Side-chain changes in a minibinder against an 8-oxo-dGTP diphosphatase

The target was an 8-oxo-dGTP diphosphatase from Planctomycetota, possibly a single domain of the protein. The site spanned several strands, neighboring loops and a short stretch of helix. Every structure and binding effect described here was computed, and none was measured.

Target sequence: MDVPTGTAQSAAAAQPGRRRGVIAIARRGGRFLAIRRGPGVAAGGTICFPGGHIEPGEEEAEAVVRECREEVAAEVAAVACVWRSVSPWGTELAWWTATLVDASRLTPHPVEVSEILWLSAEEMIEHPELLSGNRPFLEAVIAGRLQL

Starting binder, 88 residues: SLEEFIRRKLDELAESDLGEKSAIKFLEDMIFEAPKFPGVKRATISADGTKAIVNVEFEDGSKLEVEYSKLKPKFIEIIRKQRENDPF

Co-folded model of the target and the binder:
């Protein structure tokens, strides 16, 4: 029996301008699955982890699976949220580890992804085109503050 | 101080003629530098009317809000677009 007060009604779906997103952390052979963003999308040409906005009614784990399928045609199983952050522009981000169920035919989304990459944490953090918001996560991994 | 750092960086941007990609990088670099100050957990930037708003949250739960009114309209619009399209 909860005592819901009438003052804090959820209007999140009616609050444009603040969004939630997921970032997928999938590894194979000590390397992360990464993408280069397509030239016509925001931050085009940068290197980042796969991910995207959570859709209305979608759980974080579902968004991880959907985004990997959409962006790179990978089938993954979402395992755990291991990190949370907020982007410089205010999006709340959940960073989820995921296991590769099927990555045999990786295919970049024709608009959103121009390249699929397998990079170690060290290769990513030194990459001159790394999307800057991915750096704190990589620093935490390399320093041992976050174990995957 | 952190507030002095933020205002100095925004003064630099306000006096600049940076294009969109460079302005975005400038703003992101400023925001990612903030956690290097003692006790800072995170920072974000938004726009309200003709002003930029930098919001800072500290590890102890306290907050700092820096309003800045001297950015050219093009930079305010860049902030709005980034918040709508937020690449991550």
């Amino acid at each position: 029996m909860d005592v819901p007060t009438g003052t804090a009604q959820s209007a999140a779906a009616a609050q444009p301008g603040r969004r939630r997103g997921v970032i997928a952390i999938a590894r194979r052979g000590g390397r992360f699955l990464a993408i280069r963003r397509g030239p016509g999308v925001a931050a085009g040409g940068t290197i980042c982890f796969p991910g995207g906005h959570i859709e209305p009614g979608e759980e974080e784990a579902e968004a991880v699976v959907r985004e990997c399928r959409e962006e790179v045609a990978a089938e993954v199983a979402a395992v755990a949220c291991v990190w949370r952050s907020v982007s410089p522009w205010g999006t709340e981000l959940a960073w989820w580890t995921a296991t590769l169920v099927d990555a045999s035919r990786l295919t970049p989304h024709p608009v959103e992804v121009s390249e699929i990459l397998w990079l170690s944490a060290e290769e990513m953090i030194e990459h001159p085109e790394l999307l800057s918001g991915n750096r704190p996560f990589l620093e935490a991994v390399i320093a041992g503050r976050l174990q995957l | 101080s952190l507030e002095e750092f933020i205002r100095r960086k925004l003064d630099e941007l306000a006096e600049s003629d940076l294009g969109e990609k460079s302005a975005i990088k400038f703003l992101e670099d400023m925001i990612f530098e903030a956690p290097k100050f003692p006790g800072v957990k995170r920072a974000t930037i938004s726009a309200d009317g003709t002003k930029a708003i930098v919001n800072v949250e500290f590890e102890d739960g306290s907050k700092l809000e820096v309003e800045y009114s001297k950015l050219k309209p093009k930079f305010i619009e860049i902030i709005r677009k980034q918040r709508e399209n937020d690449p991550f």

In the starting model, the binder's second and third helices and first strand gathered around the target's Pro88–Trp89 loop. The binder's C-terminal tail reached a strand surface that included target Gly21, Ile23, Gly52, His53, Thr91 and Leu93. Each step changed the best binder so far, called the incumbent, which was replaced only when outperformed.

Step 1. The D86L variant was predicted to underperform the incumbent by a wide margin. In the binder's tail, Asp86 had hydrogen-bonded to target Ser87 and Thr91 and touched Trp89. Leucine lay against target Gly52, His53 and Thr91 but could not make those side-chain bonds, and binder Glu28 also lost its bond to Trp89. The aspartate probably served as a polar anchor that nonpolar contact could not replace.

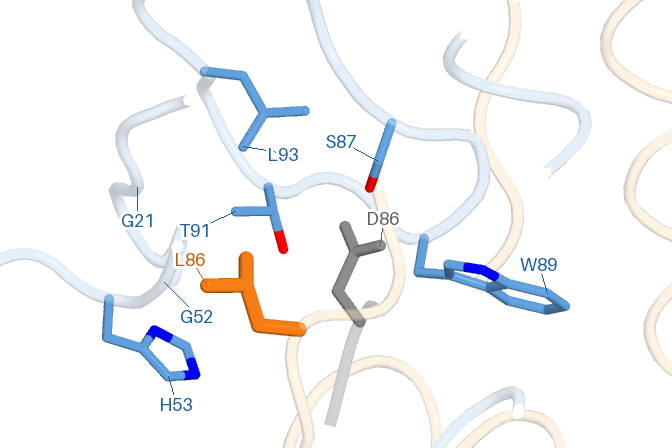
D86L near target Ser87, Trp89 and Thr91, with the old side chain in gray, the new one in orange and target residues in blue. The close-ups each come from a single predicted structure, whose polar contacts are dashed; some don't hold up in repeat predictions, and the text doesn't count them.

Step 2. R83V was predicted to be favorable. In the binder's third helix, Arg83 had touched target Trp89 and hydrogen-bonded to its backbone, but also sat close to the like-charged target Arg18. Valine kept the Trp89 contact and gave up both the bond and the charge, so relief of repulsion may have contributed. This variant became the incumbent.

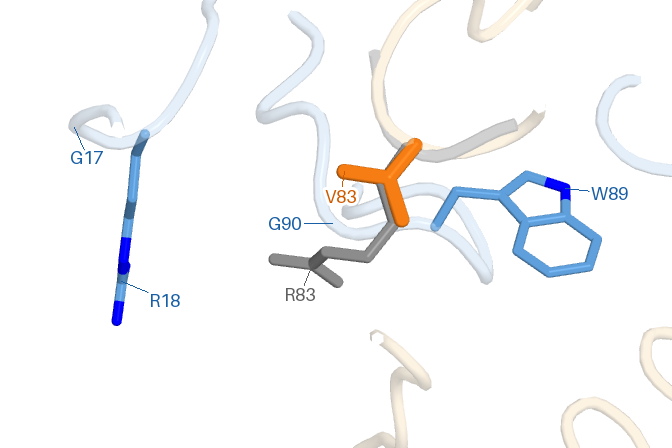
R83V with target Arg18, Trp89 and Gly90.

Step 3. With E28Y and I45R together, the binder was predicted to perform far worse than the incumbent. Binder Glu28, in the second helix, had touched target Pro88 and Trp89 and hydrogen-bonded to Trp89 and Ser132. Binder Ile45, in the first strand, had a backbone bond to Pro88 and rested against Trp89. The variant could not be placed reliably on the target. Added bulk or charge may have disrupted the loop's seat, but the changes were not separated.

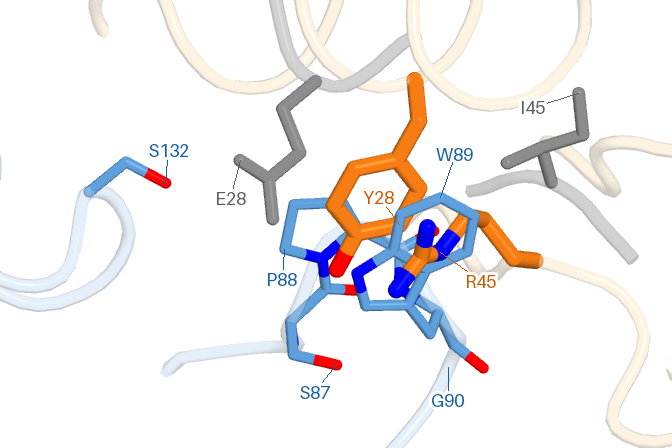
E28Y and I45R, laid onto the earlier pose, with target Pro88, Trp89 and Ser132.

Step 4. Swapping in F88Y left the binder a weaker one in the prediction. Its terminal Phe88 had occupied the pocket lined by target Gly21, Ile23, Gly52, His53, Thr91 and Leu93. Tyrosine moved toward target Pro88, Trp89 and Leu131 and hydrogen-bonded to the Gly133 backbone, retaining only Leu93 of the old partners. The partly nonpolar pocket apparently suited the unsubstituted ring better.

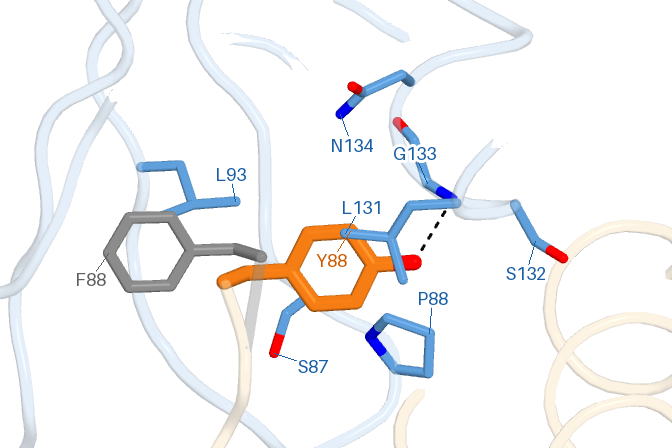
F88Y with target Pro88, Leu93, Leu131 and Gly133.

Step 5. According to the model, K63I likely had no effect on binding. Neither lysine nor isoleucine at this position in the binder's third strand made lasting contact with the target, although the binder settled somewhat differently.

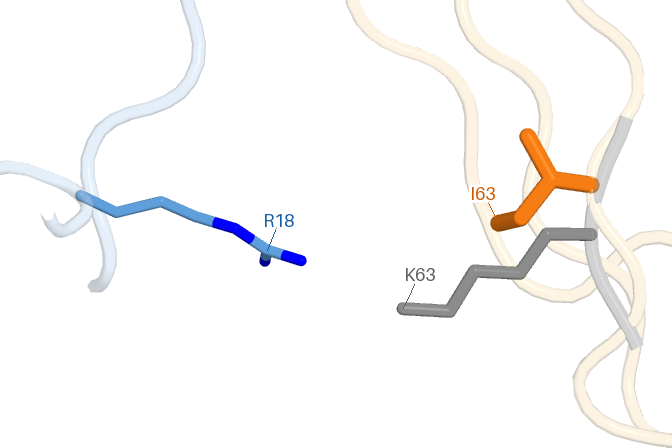
K63I with target Arg18.

Step 6. The V83T variant was unchanged in predicted binding. Threonine, similar to valine in shape but polar, lost the contact with target Trp89, while its backbone hydrogen-bonded to target Arg19. The Trp89 contact from this position thus seemed dispensable. Valine was retained.

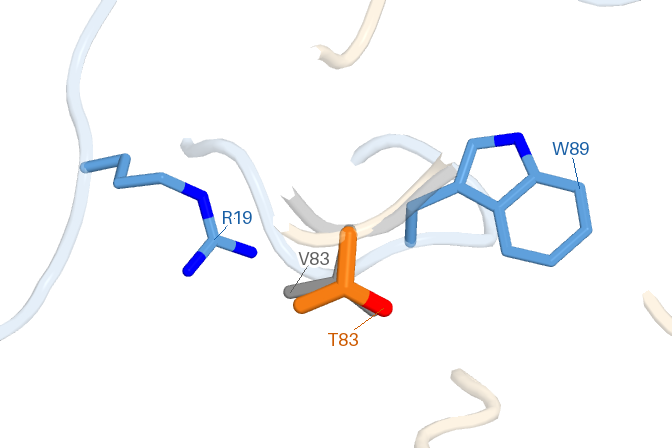
V83T with target Arg19 and Trp89.

Step 7. The I79N variant was predicted to fall far short of the incumbent. Ile79, in the binder's third helix, had rested against target Trp89, and with asparagine the model found no dependable binding arrangement. A small polar amide was probably a poor partner for the indole ring, and may also have loosened the binder's own core.

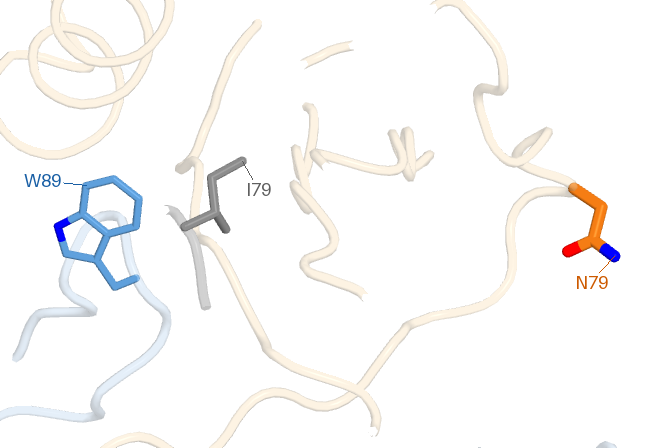
I79N, laid onto the earlier pose, with target Trp89.

Step 8. P87V combined with F88Y was predicted to be strongly unfavorable. Binder Val87 kept proline's contacts with target Ala42 and Ala43 and added Arg37 and Leu131. This time binder Tyr88 stayed in the pocket and hydrogen-bonded to target Gly52 and His53. These added contacts did not account for the decline. Losing proline's rigidity may have mattered, but tyrosine had also fared poorly alone.

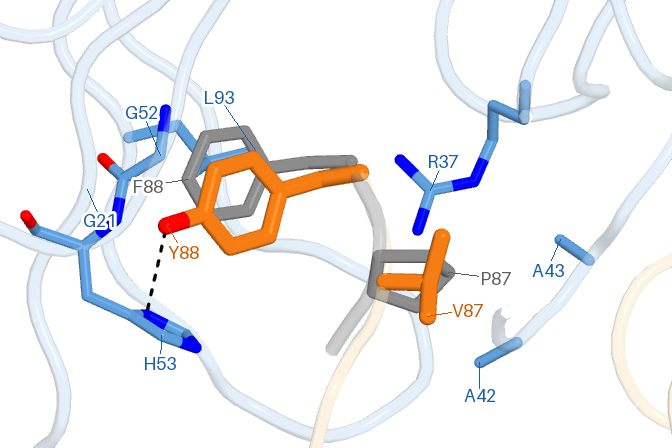
P87V and F88Y with target Arg37, Ala42, Ala43, Gly52 and His53.

Step 9. The variant carrying L27I and E84W performed worse than the incumbent in the prediction. Isoleucine in the binder's second helix still touched target Trp89, and tryptophan in its third helix kept glutamate's backbone bond to target Arg19. With the same partners before and after, the cause was unclear and could have lain with either change.

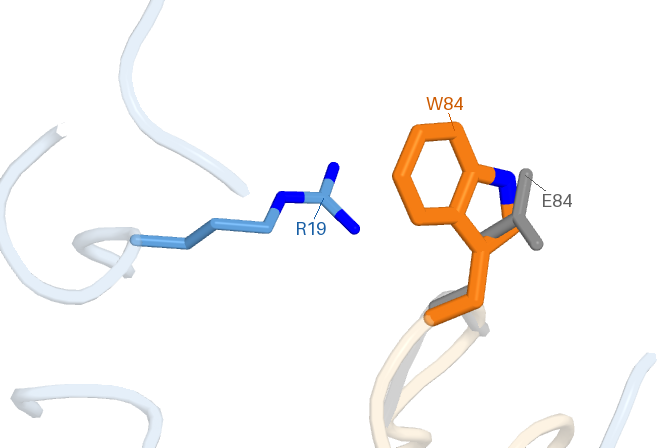
E84W with target Arg19.

Step 10. Swapping in V83I was expected to leave an equally good binder. Isoleucine preserved the contact with target Trp89, and its backbone bonded to target Arg19. The extra carbon offered no evident benefit, so valine stayed.

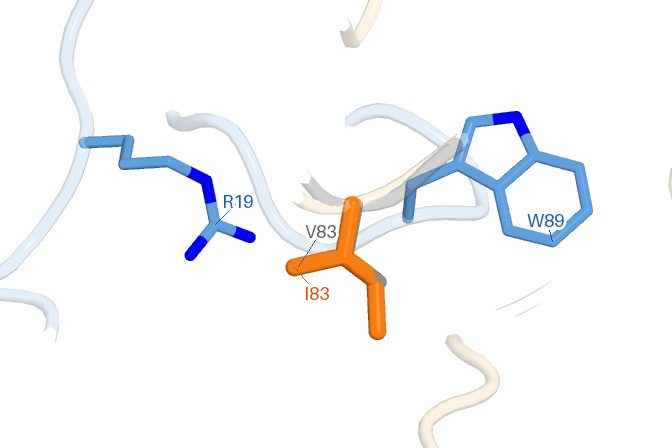
V83I with target Arg19 and Trp89.

Step 11. In the model, K70G together with V83R likely made no difference to binding. Binder loop position 70 had no persistent target contact with either residue. The restored binder Arg83 again touched target Trp89 and bonded to its backbone, and also made a backbone bond to Arg19. No close approach to target Arg18 was seen. Arginine was therefore tolerable in this setting, which cautioned against reading step 2 as a simple charge rule. Neither change was kept.

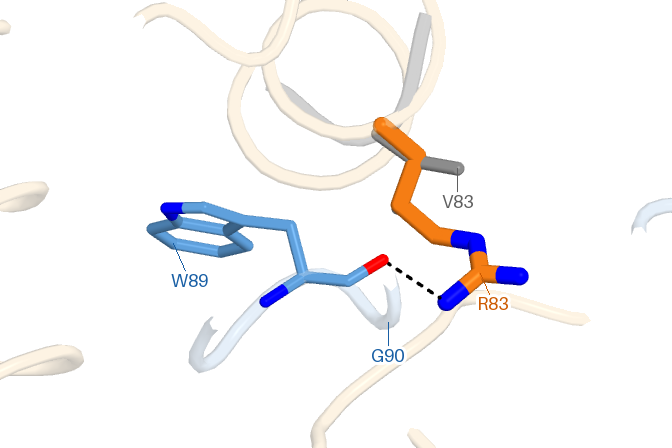
V83R with target Trp89 and Gly90.

Step 12. The I45L variant was severely impaired in predicted binding. Leucine in the binder's first strand retained both the backbone bond to target Pro88 and the contact with Trp89, so the contacts gave no explanation. Isoleucine's β-branched shape, which suits strands, may have supported this edge of the interface better.

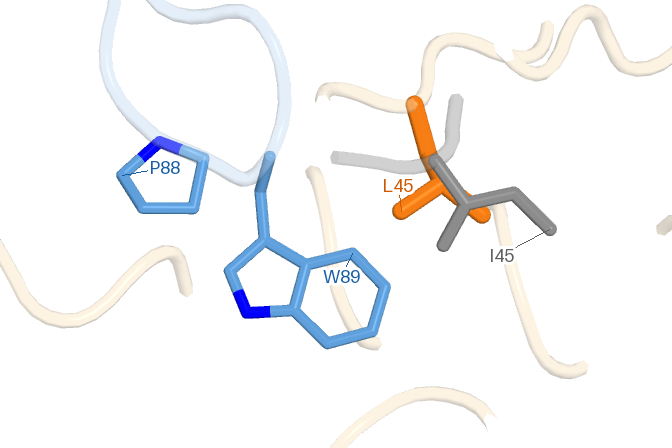
I45L with target Pro88 and Trp89, the earlier binder laid onto the new pose.

Step 13. The variant with F32L and Q82A was predicted to outperform the incumbent. In the binder's second helix, Leu32 kept phenylalanine's contacts with target Pro88 and Ser132 but not Gly133. In the third helix, Ala82 touched target Trp89 as glutamine had. Binder Lys21 gained a hydrogen bond to the target Gly44 backbone, and binder Lys25 and Asp29 replaced Glu28 in bonding to Ser132. The smaller side chains may have let the second helix settle more favorably, though neither was tested alone. Both were carried forward.

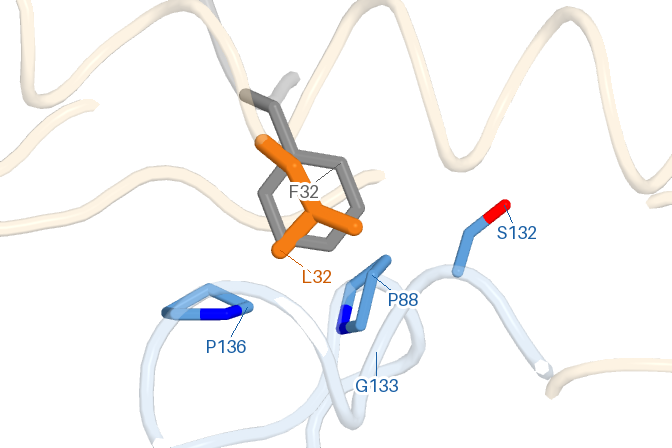
F32L with target Pro88, Ser132, Gly133 and Pro136.

Step 14. K21N was predicted to have no effect. Asparagine in the binder's second helix kept lysine's bond to the target Gly44 backbone, and also touched Ala43 and bonded to its backbone. A neutral hydrogen-bond donor seemed to serve as well as a charged one. Lysine remained.

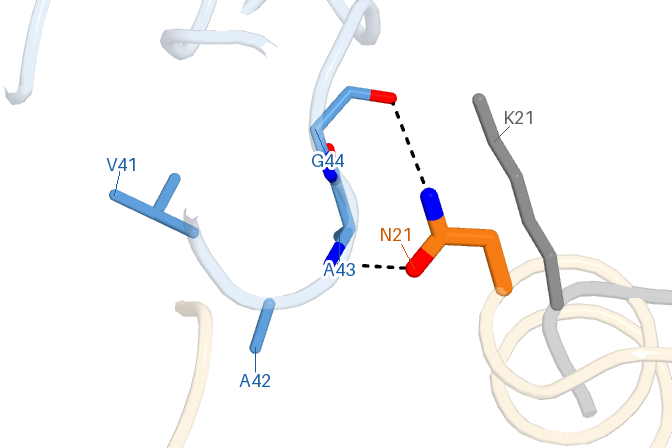
K21N with target Ala43 and Gly44.

Step 15. With E65K and D86E, the binder was modelled as performing worse than the incumbent. Position 65, in its third strand, stayed clear of the target. Binder Glu86 kept the bonds to target Ser87 and Thr91 and added a salt bridge to Arg19. However, binder Pro87 lost its backbone bond to target Arg37, and binder Phe88 lost touch with Thr91. The longer acid may have displaced the tail, although an effect of E65K could not be excluded.

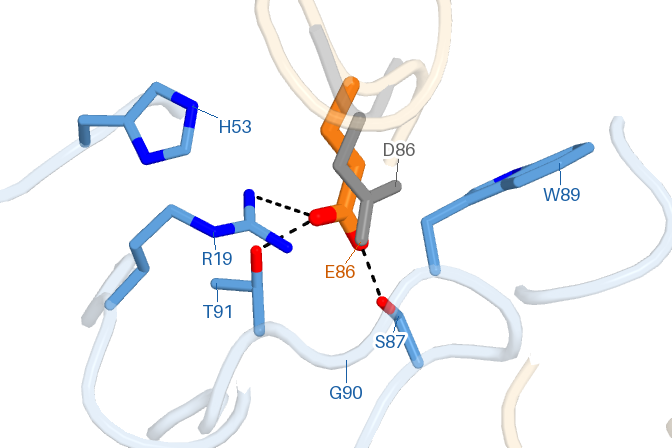
D86E with target Arg19, Ser87, Trp89 and Thr91.

Step 16. Swapping in K25Y and P87Y was expected to weaken binding. In the binder's second helix, Tyr25 exchanged lysine's hydrogen bond to target Ser132 for contact with Thr46. In the tail, Tyr87 still met target Ala42 and Ala43 but lacked proline's backbone bond to Arg37. Either lost bond could have contributed.

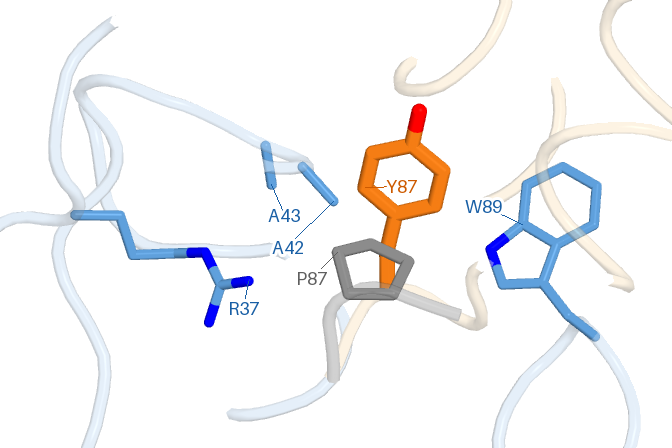
P87Y with target Arg37, Ala42 and Ala43.

Step 17. According to the model, D86S with P87Y likely diminished binding. Binder Ser86 made only a backbone bond to target Thr91, losing the Ser87 and Trp89 interactions. Binder Tyr87 left target Arg37, Ala42 and Ala43 for Ile23, Gly51, Gly52 and Leu93, encroaching on the pocket of binder Phe88. The binder repositioned and its Phe88 lost contact with target His53, suggesting that the paired changes had put the tail out of register.

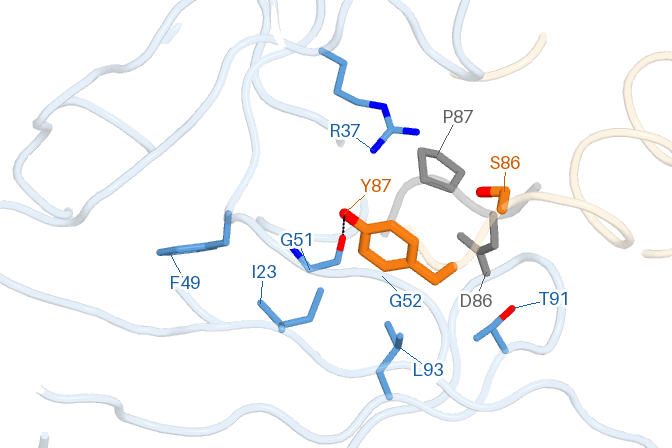
D86S and P87Y with target Ile23, Arg37, Gly52, Thr91 and Leu93, the earlier binder laid onto the new pose.

Step 18. The variant with R42K and D86E was greatly impaired in predicted binding. Lysine in the binder's first strand touched target Val86 as arginine had, and binder Glu86 retained aspartate's partners. As in step 15, binder Pro87 gained contact with target Leu131 and lost its bond to Arg37. The recurrence pointed to glutamate disturbing the tail, but did not explain the size of the decline or exclude a role for R42K.

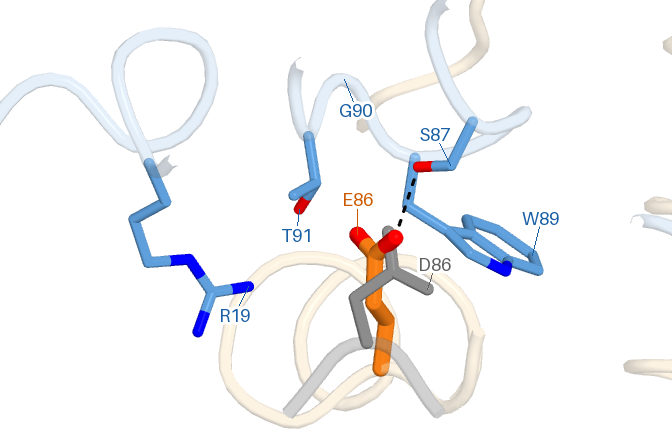
D86E with target Arg19, Ser87, Trp89 and Thr91.

The best design overall came from step 13 and carried F32L, Q82A and R83V. Its predicted binding was far better than that of the starting binder, and its interface was modelled with confidence.

Final binder: SLEEFIRRKLDELAESDLGEKSAIKFLEDMILEAPKFPGVKRATISADGTKAIVNVEFEDGSKLEVEYSKLKPKFIEIIRKAVENDPF

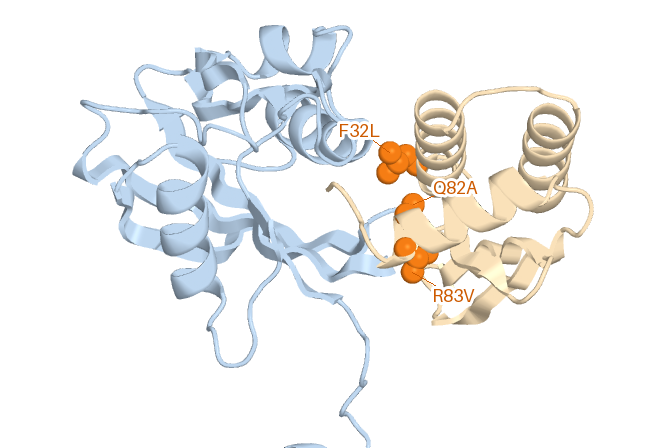
The final complex, with the target in pale blue, the binder in pale orange and side chains that differ from the start as orange spheres.

Overall, the predictions favored a close, largely aliphatic cradle for the target's Pro88–Trp89 loop, formed by binder Leu27, Ile31, Leu32, Ile45, Ile79, Ala82 and Val83, with Glu28 hydrogen-bonding to Trp89. Isoleucine was preferred to leucine at binder position 45 and to asparagine at 79. The smaller Leu32 and Ala82 were favored as a pair, while position 83 accepted valine, threonine or isoleucine. At the rim, binder Lys25 and Asp29 supplied polar partners for target Ser132, and either lysine or asparagine at binder position 21 served the Gly44 backbone.

In the binder's tail, the predictions favored the short acid Asp86 for target Ser87 and Thr91, Pro87 beside target Arg37, Ala42 and Ala43, and Phe88 in the pocket by target Ile23, His53 and Leu93. They argued against replacing any of these tail residues or making Ile79 polar, and gave no assurance that a conservative substitution or an extra hydrogen bond would help.